Engineer: The target is an archaeal MoaD/ThiS family protein: MQARIVLKMPSGETRELIVKEYGKTIEDILVENNIAPDSVVILKDGKPIPVTEKINDGDSIIAIVAFSGG
The starting nanobody, numbered sequentially along its chain: QVQLQESGGGLVQPGGSLRLSCAASGDISRALVLGWYRQAPGHQRELVAVKRVAQPDRYTESVKGRFTISRDNARKMVYLQMNSLKPEDTAVYYCNAMILRIVDGEPDAENYWGQGTQVTVSS

This is the structural model for those sequences.
Amino acid sequence: MQARIVLKMPSGETRELIVKEYGKTIEDILVENNIAPDSVVILKDGKPIPVTEKINDGDSIIAIVAFSGG
Amino acid sequence: QVQLQESGGGLVQPGGSLRLSCAASGDISRALVLGWYRQAPGHQRELVAVKRVAQPDRYTESVKGRFTISRDNARKMVYLQMNSLKPEDTAVYYCNAMILRIVDGEPDAENYWGQGTQVTVSS
């Protein structure tokens, strides 16, 4: 399995998180990488989705970091 | 292309209430984040309360149970009801909207800020 989460930081900088493990939610990956799930807005295919959604193989997810706390 | 105007600030006694309003000059129905920040002298601007698309409202810990954020999309308004006010709530309160925008096929976000409204809670 491989998916990616592209983080867009408040500074305008981007980070890429690669997900290889099965069964993870977006929230799980954010927590594992010290990103507060409450501080991001998640977009998939241009649509906002909750951080509790499971990540599927081949997903490309945009996480816009809204707050600098994390 | 969004302008935000805060109102409703003022001087209030401890334990009192105020309701802040933020009027938008553009469409905020697609805002990813709408809310309120505050800044006291000598401090960094901090989150107070925000509405987020597809997620619950978020409050900083010190205001939970006392402040309530709400919105009216038809009137392009966002509100902050502040109850049980304390001297520590004294600050300039700013309205913020983070709007989704597609730039060259890539999703991006633009932040808009109001000019701020002063809230003073006298001790």

Analyst: All structures and binding changes here are computer predictions, with no laboratory measurement behind them.

Engineer: In the binder's CDR2, R52 makes a salt bridge and a hydrogen bond with target D38. What does R52Y do?

Analyst: Computed binding holds level. Tyrosine keeps the hydrogen bond to the backbone of D38 and rests against target D38, S39, V41 and A66. Binder R58 takes over the salt bridge, which may offset the lost charge. The starting design stays the parent.

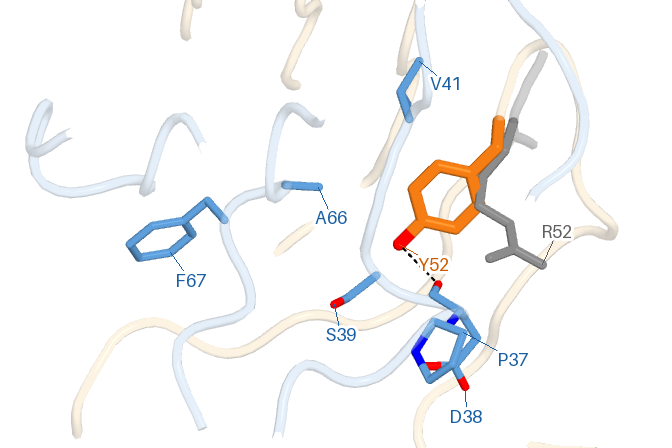
R52Y near target D38, S39, V41 and A66, with the old side chain gray, the new one orange and target residues blue. In every panel, a dashed line is a polar contact in that particular model; the description keeps to bonds found in a majority of the models.

Engineer: And R52H, replacing that same partner of target D38?

Analyst: Again, no real change is predicted. Histidine bonds to the backbone of target V40 and touches V41, while binder R58 supplies the salt bridge. Arginine seems dispensable at 52.

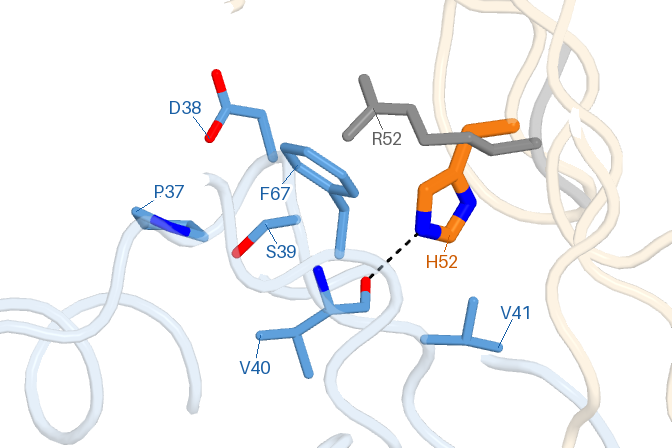
R52H beside target D38, V40 and V41.

Engineer: What about R52Y+V53A+P107L? Binder V53 touches target P48, and P107, in CDR3, touches target I62.

Analyst: This candidate ties with the parent in computed binding. Alanine still reaches P48, and leucine contacts target L43 and I62 and bonds to K8 through its backbone. Binder D108 loses its salt bridge to K8, so gains and losses may cancel.

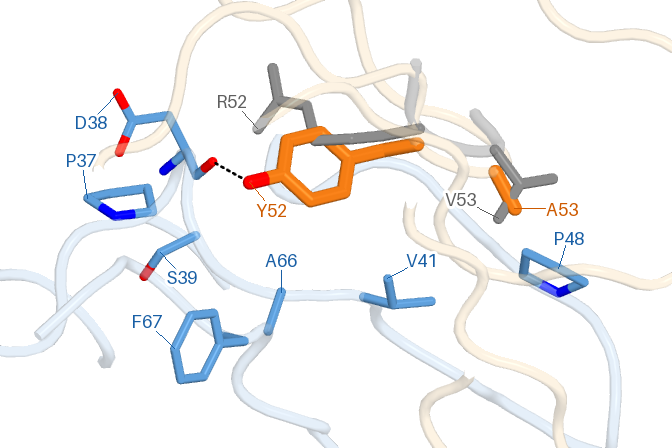
R52Y and V53A with target D38, V41 and P48.

Engineer: In CDR1, L32 lies against target V41. How does L32I+R52Y+P107H fare?

Analyst: Predicted binding barely moves. Isoleucine adds target I64, and histidine spreads across target L43, G46 and I62. Binder D108 again loses its salt bridge, perhaps offsetting the extra packing.

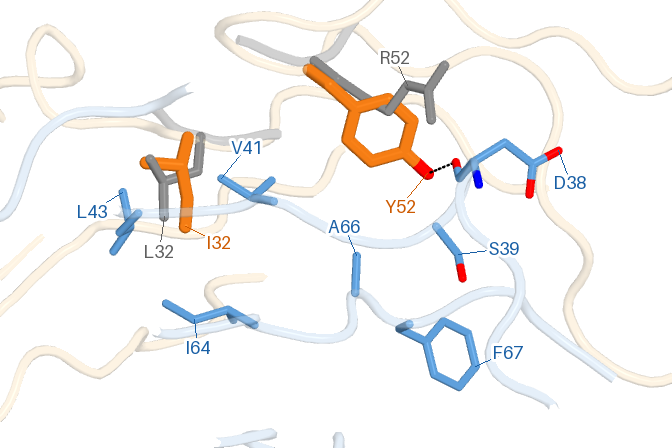
R52Y and L32I near target D38, S39, V41 and I64.

Engineer: Binder A54, in CDR2, nestles against target P48, I49 and P50. What happens with A54G?

Analyst: Computed binding goes down, and the binder has no reliable placement. Glycine removes the methyl group and makes the loop more flexible, and either could be the cost.

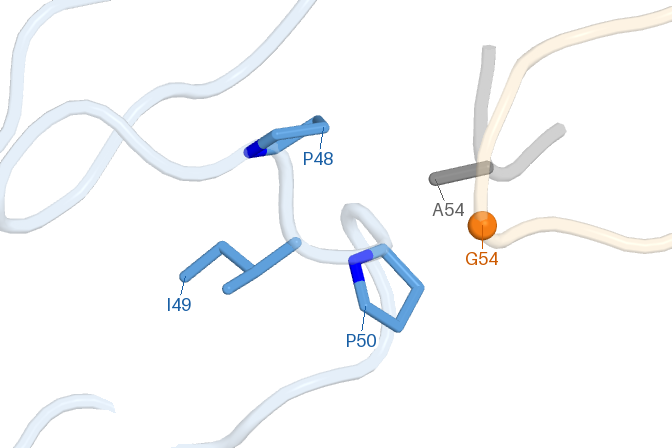
A54G beside target P48, I49 and P50.

Engineer: And A54R+L100I? L100, in CDR3, only grazes target L43 and G46.

Analyst: It is predicted to bind more weakly, with its position uncertain. A long, charged arginine may fit poorly where alanine sat, but the isoleucine could also contribute.

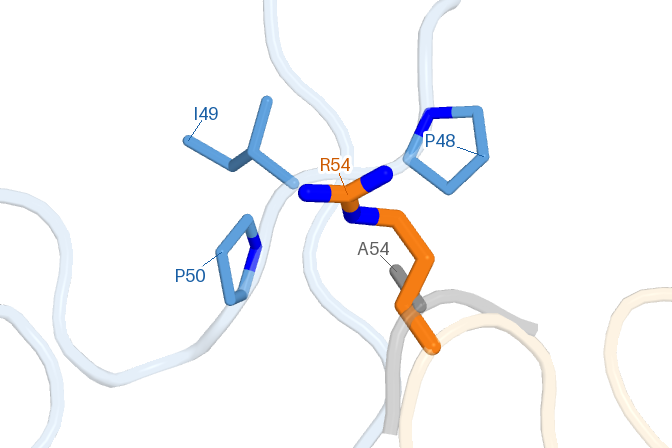
A54R with target P48, I49 and P50.

Engineer: Q55, in CDR2, hydrogen-bonds to the backbone of target V40. What about Q55F+P107Y, which also replaces the proline on target I62?

Analyst: Computed binding falls, leaving no trustworthy arrangement to inspect. Phenylalanine's side chain cannot hydrogen-bond as glutamine's does, though the tyrosine's bulk is another possible cause.

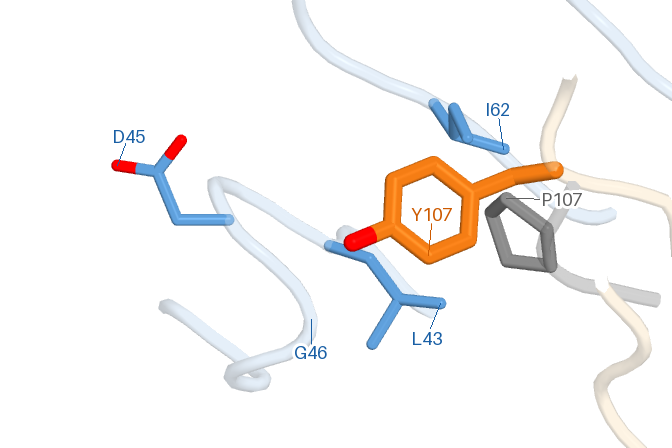
P107Y near target L43, D45, G46 and I62.

Engineer: L100A+E106R changes the lightly touching leucine and a CDR3 glutamate with no lasting target contact. What follows?

Analyst: Weaker binding is predicted, without a settled binding mode. The parent's contacts don't explain this, although loop shape or the reversed charge might.

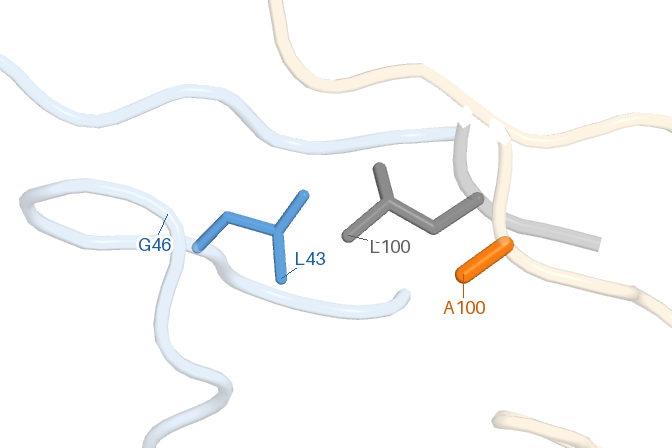
L100A beside target L43 and G46.

Engineer: How about L32Y+R58K+E106S? Besides the leucine on target V41 and that glutamate, it replaces CDR2's R58, which touches target D38 and bonds to its backbone.

Analyst: Computed binding drops, and where the binder sits is unclear. Binder E106 is changed in both this candidate and the previous one, which makes it a suspect, but neither isolates it.

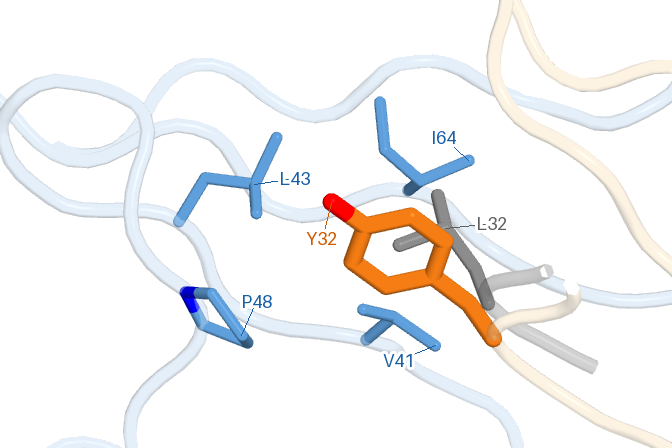
L32Y near target V41, L43, P48 and I64.

Engineer: And L32Y+V50L+R58T? V50, in CDR2, just brushes target F67.

Analyst: Predicted binding matches the parent's, though the binder shifts. Tyrosine lies on target L43 and I64, leucine meets target S39 and A66, and threonine keeps the bond to target D38. Binder R52 loses its salt bridge and Q55 its bond to target V40, so this looks like an even exchange.

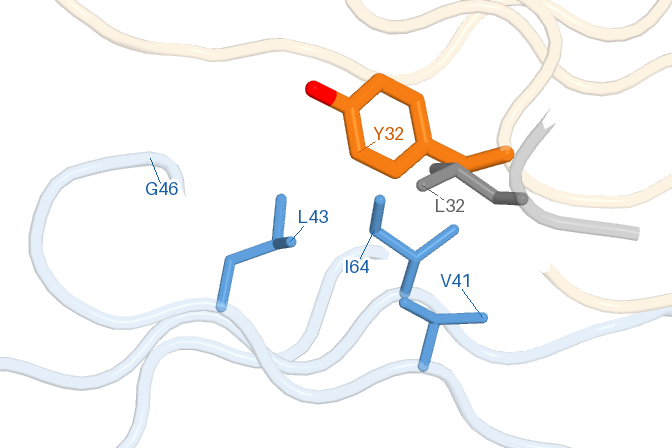
L32Y with target V41, L43, G46 and I64.

Engineer: What does L32W do alone, at that contact with target V41?

Analyst: The candidate is predicted to bind more weakly and has no dependable placement. Since tyrosine can be accommodated here, tryptophan's larger double ring may be too much.

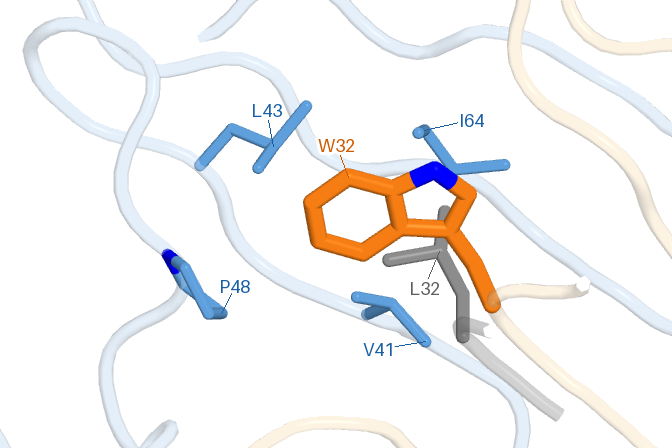
L32W near target V41, L43, P48 and I64.

Engineer: M98, in CDR3, touches target I64 and A66. What about R58K+M98L, which also alters the contact with target D38?

Analyst: Computed binding is essentially unchanged. Lysine forms a salt bridge with D38, while leucine keeps A66 but loses I64. Both preserve the old chemistry, which probably explains the tolerance. The starting design is still the parent.

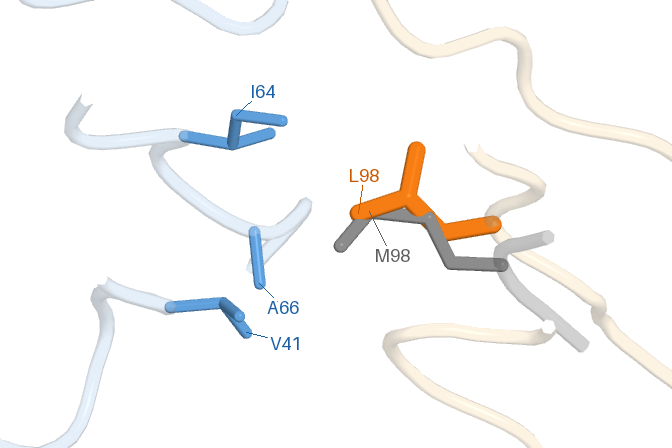
M98L with target V41, I64 and A66.

Engineer: A109, also in CDR3, touches target I64, as M98 does. How does M98F+A109V fare?

Analyst: Computed binding goes up, and this becomes the parent. The binder shifts, with phenylalanine against target K8, M9, P10 and I64. Valine covers target I62 and I64 and bonds to K8 through its backbone. Binder L32 moves from target V41 to L43 and I64, and binder R52 loses its salt bridge. Larger hydrophobic groups plausibly cover these strands better, though the two substitutions cannot be credited separately.

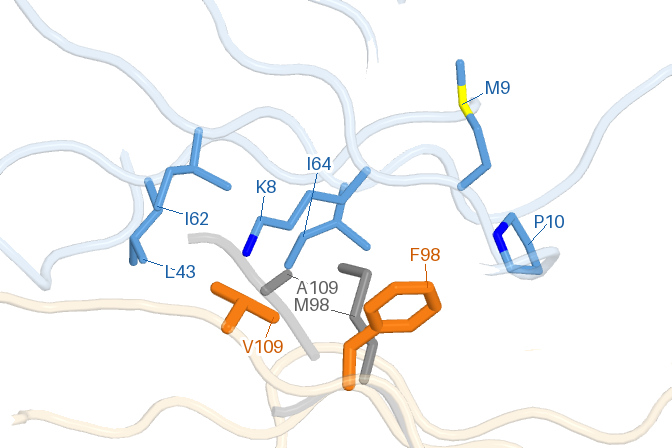
M98F and A109V near target K8, M9, P10, I62 and I64, with the old binder overlaid on the new pose.

Engineer: In this parent, P107 lies on target D45 and G46, and L100 still only grazes the target. What does L32Y+L100R+P107N do?

Analyst: It is predicted to bind more tightly and takes over as parent. Tyrosine keeps the contacts with target L43 and I64 and adds a hydrogen bond to the backbone of G46. Asparagine bonds to the backbone of target D45, while arginine makes no persistent contact. Polar groups that meet this loop's backbone without sacrificing packing are a likely explanation.

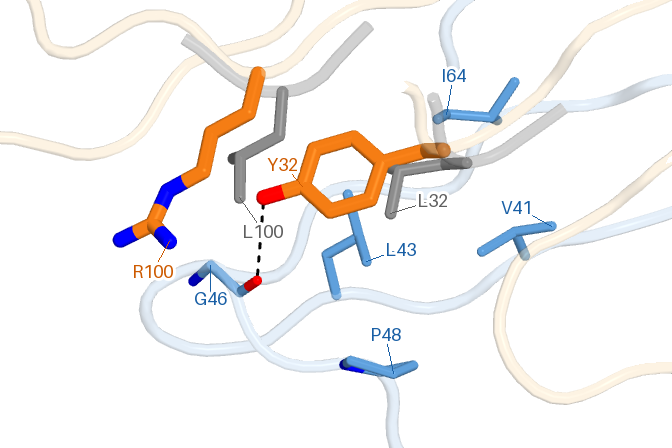
L32Y and L100R near target L43, G46 and I64.

Engineer: What about Y32D+N107S+N111Y? It replaces those hydrogen-bonding residues along with CDR3's N111, which bonds to the backbone of target M9 and P10.

Analyst: Computed binding falls sharply, and no convincing complex emerges. Aspartate would put a charge against hydrophobic target L43 and I64, and the other substitutions could break backbone hydrogen bonds. Their shares of the loss are unknown.

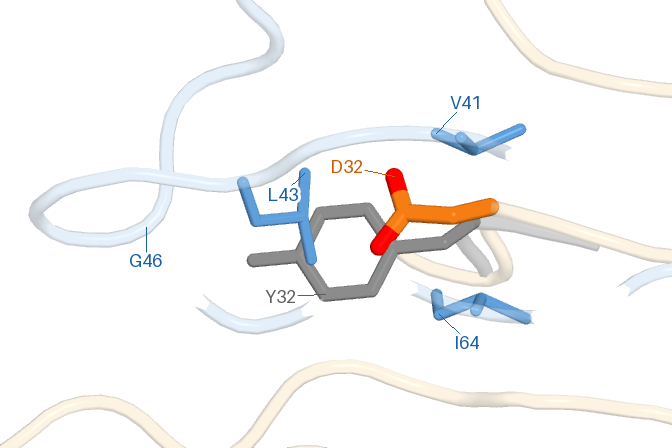
Y32D near target L43, G46 and I64.

Engineer: And Y32L+N107P, restoring the original residues opposite target G46 and D45 while keeping binder R100?

Analyst: Computed binding goes down. Leucine and proline still touch the target, but their predecessors' hydrogen bonds are gone, and a new bond from binder R100 to target G46 doesn't make up for them. That suggests the earlier gain depends on binder Y32, N107 or both. The parent keeps them.

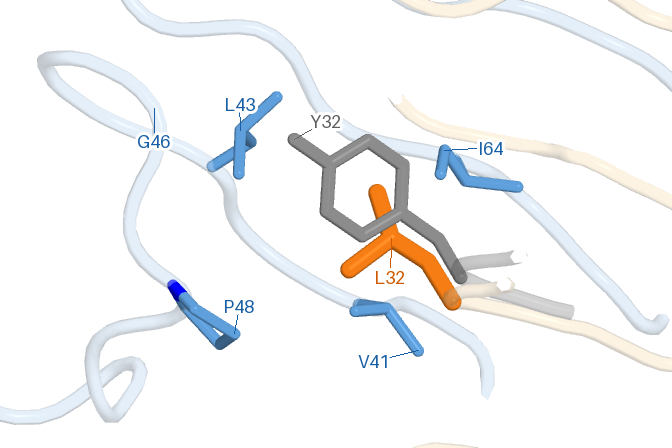
Y32L with target L43, G46 and I64.

Engineer: Binder R52 now touches target V41 and bonds to the backbone of D38. What does R52M do?

Analyst: Tighter binding is predicted, so it is carried forward. Methionine lies against target V41 and A66, binder V53 also reaches V41, and binder R58 picks up the bond to D38. With arginine's salt bridge already gone, a flexible, uncharged chain probably suits this spot better. Tyrosine and histidine were neutral here in the earlier pose, so removing the charge may not be the whole story.

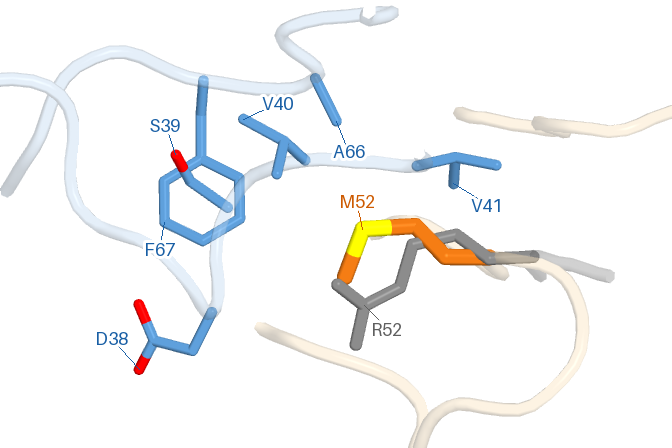
R52M near target D38, V41 and A66.

Engineer: Which design is best overall?

Analyst: The one carrying L32Y+R52M+M98F+L100R+P107N+A109V. It has a confidently modelled interface and is predicted to bind far more tightly than the starting nanobody.

Its sequence is: QVQLQESGGGLVQPGGSLRLSCAASGDISRAYVLGWYRQAPGHQRELVAVKMVAQPDRYTESVKGRFTISRDNARKMVYLQMNSLKPEDTAVYYCNAFIRRIVDGENDVENYWGQGTQVTVSS

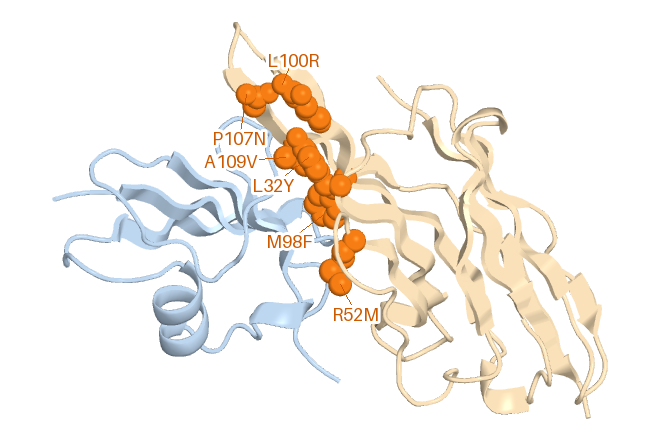
The whole final complex, with the target pale blue, the binder pale orange and side chains that differ from the start as orange spheres.

Engineer: What does this target want from a binder?

Analyst: The predictions favor hydrophobic cover over target V41, L43, I62 and I64 and the neighbouring P10 and A66. The binder supplies it with aromatic rings at 32 and 98, methionine at 52 and valine at 109, while its L47 and V50 lie against target F67.

Around that patch, they favor hydrogen bonds to the target's backbone: binder Y32 to G46, N107 to D45, Q55 to V40, R58 to D38, and N111 and W113 to P10. Binder D108 adds a salt bridge to target K8, whereas the one from binder position 52 appears expendable.

They argue against glycine at binder position 54, tryptophan at 32, and undoing Y32 and N107 together. Less certainly, because these came with other substitutions, they caution against aspartate at 32, arginine at 54, phenylalanine at 55, tyrosine at 111 and replacing binder E106.